Biochemist: How does this starting nanobody sit on its target, methylmalonyl-CoA epimerase from an unclassified Candidatus Tectomicrobia?

Target: MFKEVHHIGIAAADMEAALRLYVEGAGARLIGREPSRDGTMEIAMLWLGNAFLEILAPRQGESAIRKFIERRGEGLHHVAYEVADIEGEFARLKSAGCELIDEKPRPGAMGSTIAFLKPKSTGGVLWELVVPGAGERKG

Nanobody: QVQLQESGGGLVQPGGSLRLSCAASGSTFIFNEMGWYRQAPGKQRELVAAITIDGNPYYADSVKGRFTISRDNAKNTVYLQMNSLKPEDTAVYYCTAFNYYRKSDYWGQGTQVTVSS

Structure prediction before any mutation:
Amino acid sequence: MFKEVHHIGIAAADMEAALRLYVEGAGARLIGREPSRDGTMEIAMLWLGNAFLEILAPRQGESAIRKFIERRGEGLHHVAYEVADIEGEFARLKSAGCELIDEKPRPGAMGSTIAFLKPKSTGGVLWELVVPGAGERKG
Amino acid sequence: QVQLQESGGGLVQPGGSLRLSCAASGSTFIFNEMGWYRQAPGKQRELVAAITIDGNPYYADSVKGRFTISRDNAKNTVYLQMNSLKPEDTAVYYCTAFNYYRKSDYWGQGTQVTVSS
Repeated sequence: MFKEVHHIGIAAADMEAALRLYVEGAGARLIGREPSRDGTMEIAMLWLGNAFLEILAPRQGESAIRKFIERRGEGLHHVAYEVADIEGEFARLKSAGCELIDEKPRPGAMGSTIAFLKPKSTGGVLWELVVPGAGERKG
Repeated sequence: QVQLQESGGGLVQPGGSLRLSCAASGSTFIFNEMGWYRQAPGKQRELVAAITIDGNPYYADSVKGRFTISRDNAKNTVYLQMNSLKPEDTAVYYCTAFNYYRKSDYWGQGTQVTVSS
């Protein structure tokens, strides 16, 4: 079962403009900023005190986030739910008739493991399952 | 108990420089983000600069090109080099740190920076 909302994914055409709005405007705390694994988008993780915001912005070239913005505009992209056992939850949702975008869980930002479900199966909301990375570094 | 201790604040003339330091104690982990906020009298607290564990910085527009943030992960310490200081940089500067996995946010007590003739 889902433990909690981990983050809200937000599509933005321009990362710097989004960071000005959320960090300077809303007081969100910038926690991490990295390119996606395929290099097609930049991902920023922000903290608001009870959940994260994940800003997704296109880099040069084609990307899923650029296509999303072209079709739907900037705005809410997905909700990510933290789960303890992503393989088990993936199998359970598949058996319950949910359609999966990913055939299996895959690496995500900040050392996470993620999987997406098709919005048609989840009431029009793009669902992400996430296991946050365990990579706390010791000093 | 995690504690953040700022140092390096003080009085400086316009155009001058200061270097702030902030050391974390009581932590067995390296923070995912460390940074600096400031608050001038009668104003809201605002971001100055932040830096990720991998060294990727972010700067508020008001300080870009004048301030440089850096960190030393082995010492759990963050630095702010402040050059070309202006009277509008006068504020209390707060060190901050965040651990993503614990969802924990830490703040120092602040250090005064005053830029005045």

Structural biologist: Its CDR3 sets Phe98 and Tyr100 against a hydrophobic patch around target Ile31 and Phe52, flanked by salt bridges. CDR2 reaches target Leu19 and Glu24, while CDR1 follows the target's C-terminal tail. Numbering is sequential along each chain. All structures and effects here are computational predictions for the interface, not measurements. Each mutant is built on the baseline, the best design so far.

Biochemist: How would I53Q/A97Y change the interaction?

Structural biologist: It is predicted to weaken it greatly. In the baseline, binder Ile53 rests against target Arg137, and the Ala97 backbone hydrogen-bonds to target Arg29. The mutant has no reliable pose, so crowding by the larger tyrosine is only a guess.

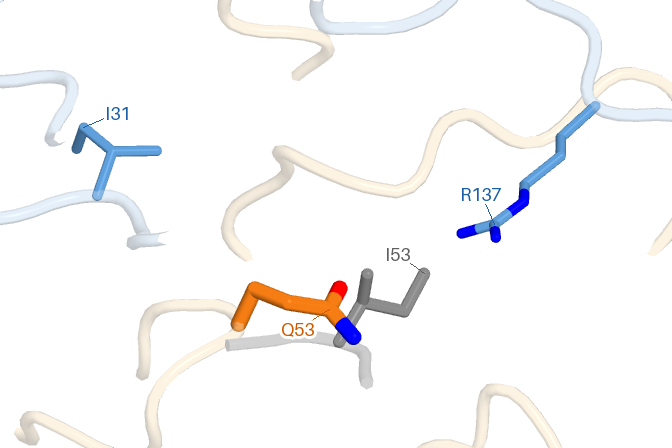
I53Q near target Ile31 and Arg137, with the old side chain gray, the new one orange and target residues blue. Only one of the repeated predictions is pictured each time, with dashes for its possible hydrogen bonds; some don't hold up in repeat predictions, and the text doesn't count them.

Biochemist: Does I30S/Y58W/R102H improve or worsen binding?

Structural biologist: It sharply worsens predicted binding. Binder Ile30 lies along the target's tail, Tyr58 hydrogen-bonds to target Glu24, and Arg102 pairs with target Glu136. Giving up hydrophobic bulk, a hydroxyl and a dependable charge could each matter, but the mutant cannot be placed confidently.

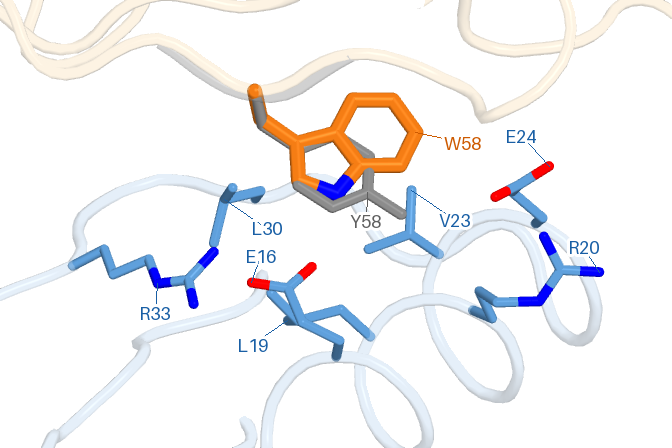
Y58W laid onto the baseline pose, near target Leu19, Val23 and Glu24.

Biochemist: What does E33A/T52V/N99R do to affinity?

Structural biologist: It raises predicted affinity, making this the baseline. Binder Ala33 gives up glutamate's salt bridge to target Arg29 but still touches target Ile31. Val52 fits against target Leu30, Ile31 and Gly32, a strand that threonine only grazed, and Arg99 gains a salt bridge to target Glu136. Nonpolar side chains plausibly suit that strand better, though no mutation earns the credit alone.

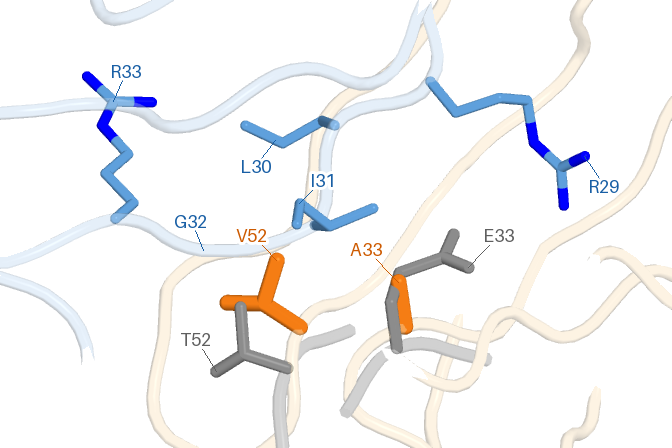
T52V and E33A beside target Arg29 through Arg33.

Biochemist: Does T28Y/R99Y/Y101R/K103I make a better or worse binder?

Structural biologist: A far worse one in the prediction, without a trustworthy pose. It removes the charges behind two salt bridges, binder Arg99 to target Glu136 and binder Lys103 to target Glu4. That may be the cost, although Thr28 and Tyr101 also contact the target's tail in the baseline.

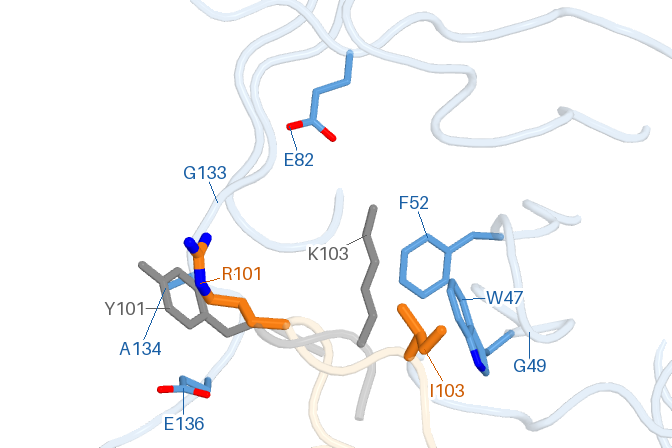
Y101R and K103I laid onto the baseline pose, near target Trp47, Phe52 and Glu136.

Biochemist: Does I53Q/Y58Q improve on the baseline?

Structural biologist: No, modelled binding declines. Binder Gln53 keeps contact with target Arg137 and adds a hydrogen bond to its backbone, but binder Ile30 loses its own bond there. Gln58 touches target Leu30 instead of covering target Leu19 and Val23 and bonding to Glu24. Glutamine probably cannot replace the ring's broad contact with that helix.

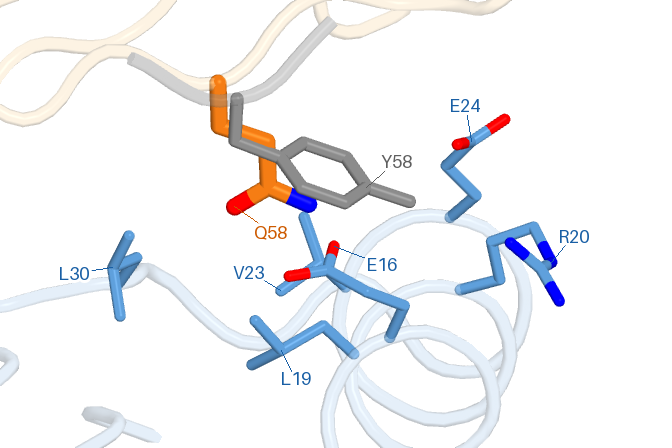
Y58Q near target Leu19, Val23, Glu24 and Leu30.

Biochemist: Which binds more tightly, I30R/A33E or the baseline?

Structural biologist: The baseline, by a wide predicted margin. The mutant's placement is uncertain. Binder Ile30 normally lies against target Arg137 and Lys138, which might repel arginine. A33E returns a charge beside target Ile31, though the starting design accommodates that glutamate.

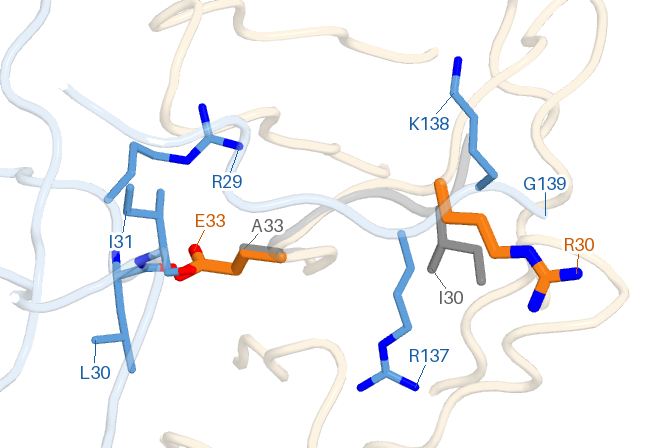
I30R and A33E laid onto the baseline pose, near target Ile31, Arg137 and Lys138.

Biochemist: How would F98W/Y100K change the interaction?

Structural biologist: It is expected to weaken it severely. Binder Trp98 touches target Arg29 and Ile31 but loses phenylalanine's contacts with target Trp47 and Phe52. Lys100 trades tyrosine's hydrophobic contacts and bond to target His6 for hydrogen bonds with target Met110, Ala134 and Glu136. Binder Lys103 also leaves target Phe52. The new polar bonds apparently cannot repay uncovering the hydrophobic patch.

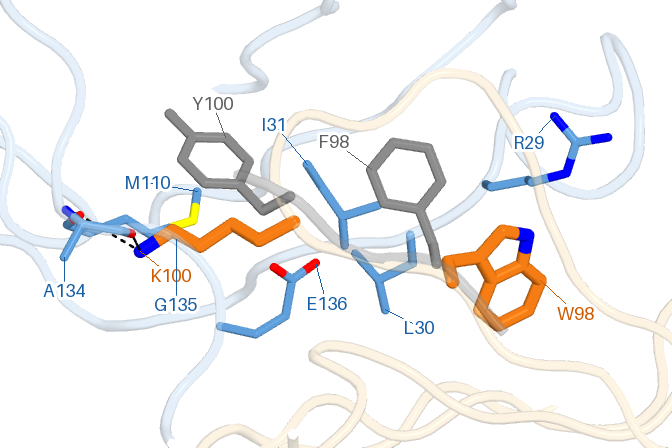
Y100K and F98W near target Arg29, Ile31, Met110 and Glu136.

Biochemist: Does I30W/A97H/K103T improve or worsen binding?

Structural biologist: It worsens computed binding greatly, leaving no dependable pose. Binder Lys103 lays its long chain on target Trp47 and Phe52 and pairs its charge with target Glu4, a double role threonine seems unable to fill. Extra bulk at binder positions 30 and 97 may also contribute.

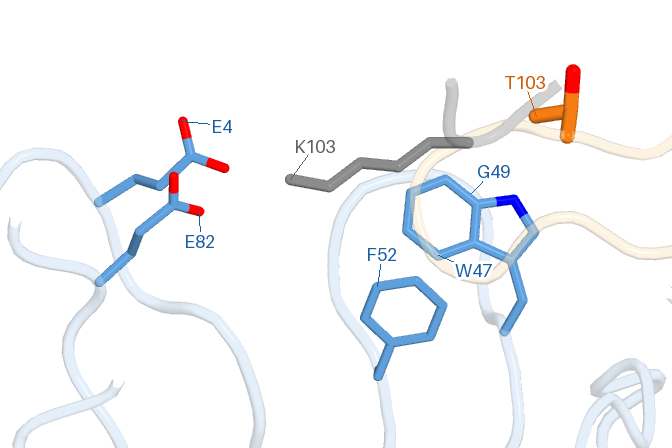
K103T laid onto the baseline pose, near target Glu4, Trp47 and Phe52.

Biochemist: What does F29H/Y58T/A97P/Y100D do to affinity?

Structural biologist: It reduces predicted affinity steeply, and the new contacts are unresolved. Binder Phe29 and Ala97 hardly touch the target, whereas Tyr58 covers its helix and Tyr100 its hydrophobic patch. Losing both tyrosines is a plausible cause, and proline could also distort CDR3.

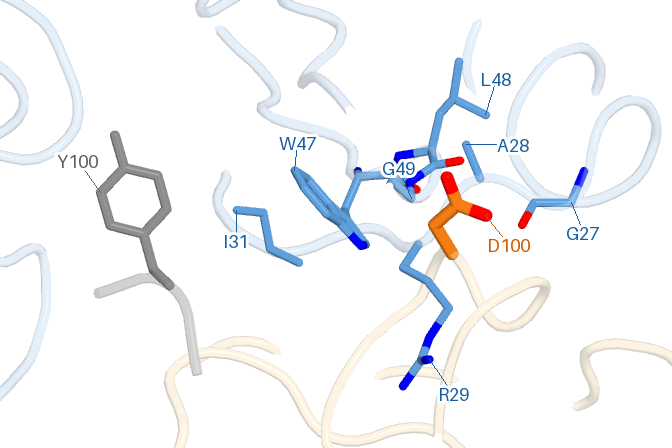
Y100D laid onto the baseline pose, near target Arg29, Ile31 and Trp47.

Biochemist: Is Y58F/F98A/Y101H/K103G a better or worse binder?

Structural biologist: Much worse, as modelled, with no settled pose. Binder Phe58 lacks the hydroxyl for target Glu24, and His101 offers the tail a smaller ring. Ala98 and Gly103 strip away two side chains covering target Trp47 and Phe52, which I suspect matters more.

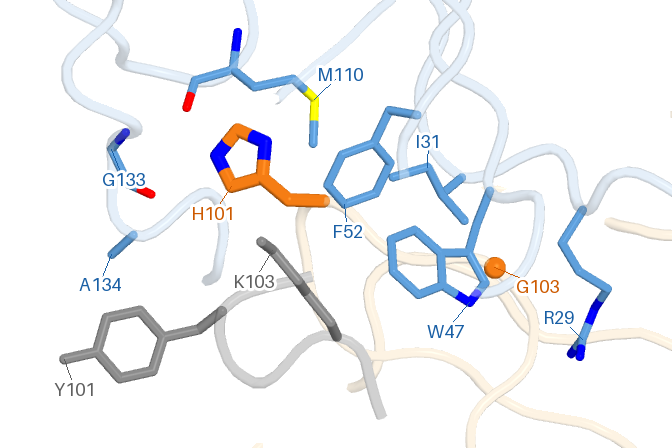
Y101H and K103G laid onto the baseline pose, near target Trp47, Phe52 and Ala134.

Biochemist: Does N32D/D54E improve on the baseline?

Structural biologist: Yes, predicted binding improves, and both mutations carry forward. Yet binder position 32 loses a hydrogen bond to the target's Gly135 backbone, and position 54 loses its salt bridge to target Arg137. Neither new residue makes much contact, so local contacts don't explain the gain. It may be indirect: binder Tyr100 now presses against target His6 and Met45, and Tyr101 against target Gly133.

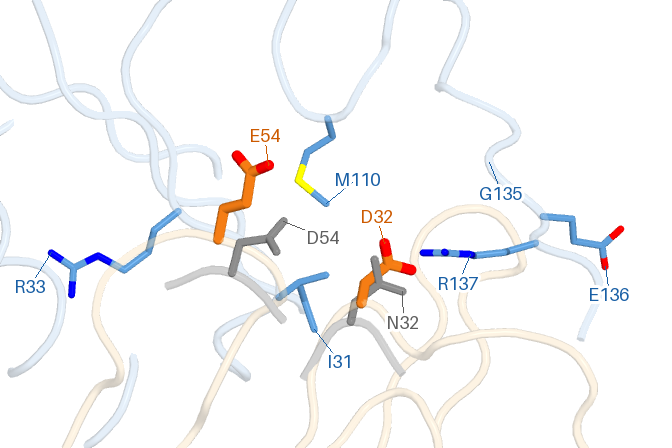
N32D and D54E near target Ile31, Arg33, Gly135 and Arg137.

Biochemist: Which binds more tightly, V52Q/F98I/Y100K or the baseline?

Structural biologist: The baseline is predicted to bind far more tightly. Its Val52, Phe98 and Tyr100 all converge on target Ile31. The mutant removes two rings and brings polar groups to that nonpolar cluster, probably a poor match, though there is no reliable pose to inspect.

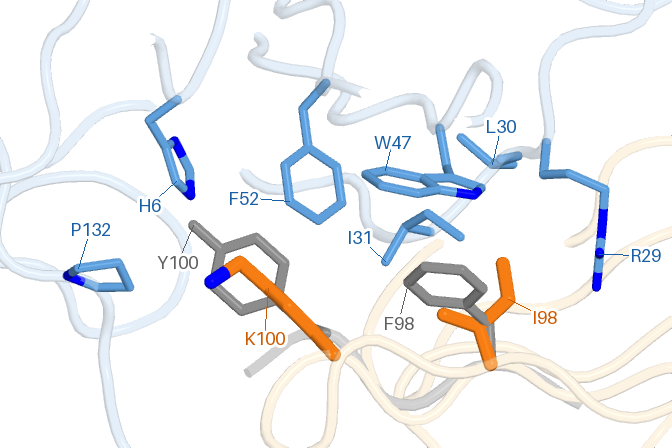
Y100K and F98I laid onto the baseline pose, near target Ile31, Trp47 and Phe52.

Biochemist: How would I30T/E54N/P57T/D105E change the interaction?

Structural biologist: It is predicted to strengthen it, and this becomes the baseline. Binder Asn54 and the unchanged Asn56 now hydrogen-bond to the backbone of target Arg33, and the Thr57 backbone bonds to that residue too. Glu105 preserves the salt bridge to target Arg29, while Thr30 largely lets go of target Arg137. Removing proline may help CDR2 settle against the strand, but the four effects cannot be separated.

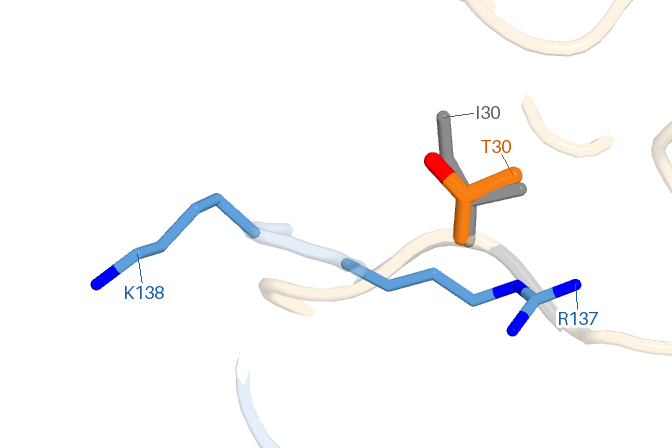
I30T beside target Arg137 and Lys138.

Biochemist: Does F29R/D32G/A50R improve or worsen binding?

Structural biologist: It worsens modelled binding greatly. Binder positions 29 and 32 make little contact before or after. Arg50 keeps alanine's contact with target Leu30 and bonds to its backbone, but also presses on target Arg29, which loses its hydrogen bond and packing with binder Thr96. Crowding two positive side chains together may outweigh the added bonds.

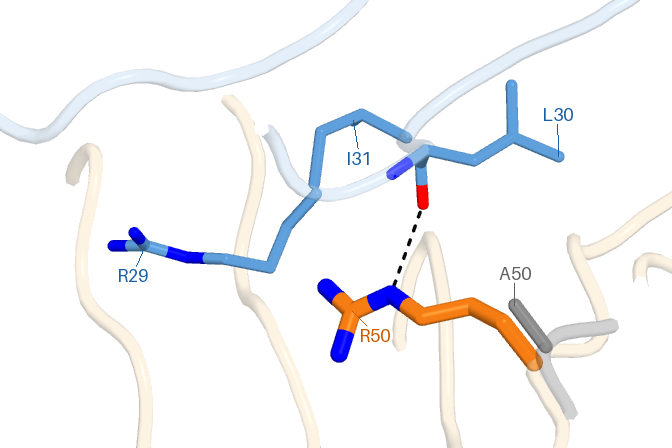
A50R beside target Arg29, Leu30 and Ile31.

Biochemist: What does T28A/A33M/F98W/Y100W do to affinity?

Structural biologist: It reduces computed affinity drastically, with no clear placement. Binder Thr28 is peripheral, but Ala33, Phe98 and Tyr100 all meet target Ile31. Enlarging all three may overfill that space, even with hydrophobic side chains.

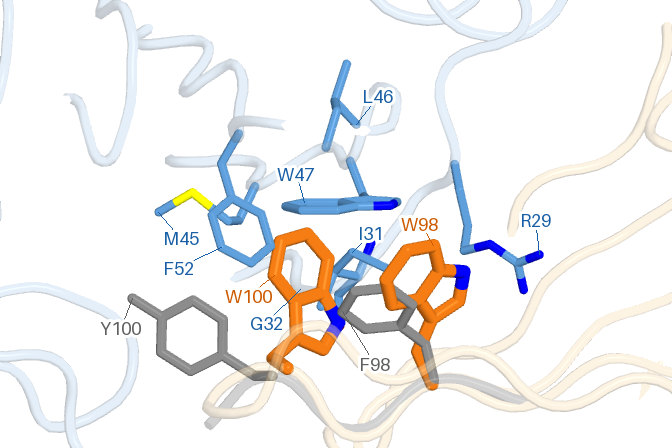
Y100W and F98W laid onto the baseline pose, near target Ile31, Met45, Trp47 and Phe52.

Biochemist: Is F29H/N56Y/A97D/F98Y a better or worse binder?

Structural biologist: Far worse by prediction, and its pose is uncertain. Binder Phe29 and Ala97 only brush the target, but Asn56 bonds to target Arg33, and Phe98 sits against target Ile31, Trp47 and Phe52. Replacing the small amide or burying a new hydroxyl could hurt, as could the charge of Asp97.

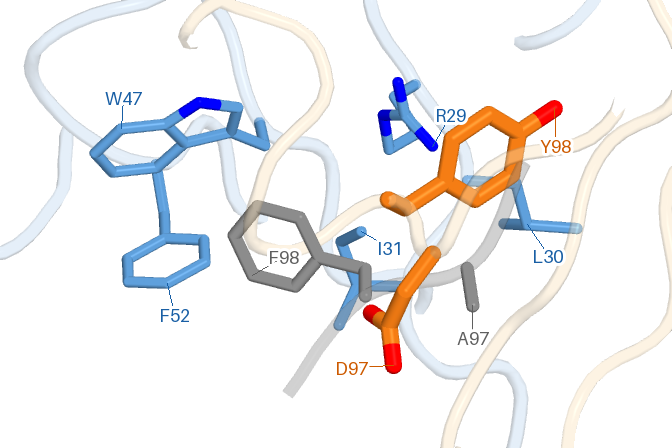
F98Y and A97D laid onto the baseline pose, near target Arg29, Ile31 and Trp47.

Biochemist: Which design is best overall?

Structural biologist: The one combining E33A/T52V/N99R, N32D and I30T/E54N/P57T/D105E, with position 54 passing through glutamate to asparagine. It is predicted to bind far better than the start, with a confidently modelled interface.

Final design: QVQLQESGGGLVQPGGSLRLSCAASGSTFTFDAMGWYRQAPGKQRELVAAIVINGNTYYADSVKGRFTISRDNAKNTVYLQMNSLKPEDTAVYYCTAFRYYRKSEYWGQGTQVTVSS

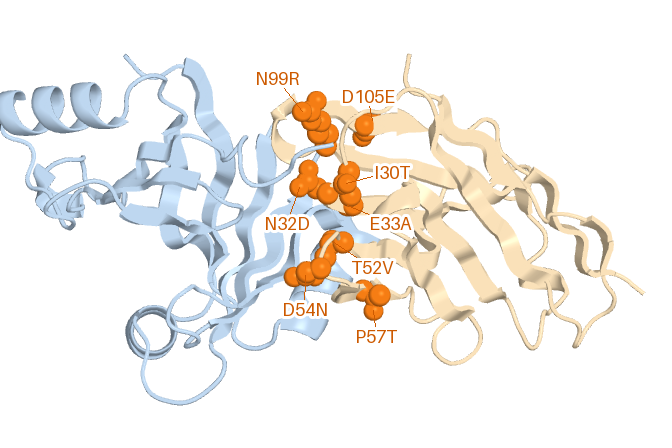
The final complex, with the target pale blue, the binder pale orange and side chains that differ from the start as orange spheres.

Biochemist: What does this target want from a binder?

Structural biologist: The predictions favor Phe98 and Tyr100 on the patch around target Ile31 and Phe52, with small nonpolar Ala33, Ala50 and Val52 alongside. They favor Tyr58 against the target's helix, and short polar residues at binder positions 54, 56 and 57, where CDR2 hydrogen-bonds with target Arg33. Complementary charges surround these: binder Lys103 with target Glu4 and Glu82, binder Glu105 with target Arg29, and binder Asp61 with target Arg20. Several contacts with the target's tail appear dispensable.

They disfavor shrinking, enlarging or charging the central aromatic pair, replacing Tyr58 or Lys103, and putting a bulky positive residue beside target Arg29. Since every mutant combines mutations, these preferences for individual positions remain inferences.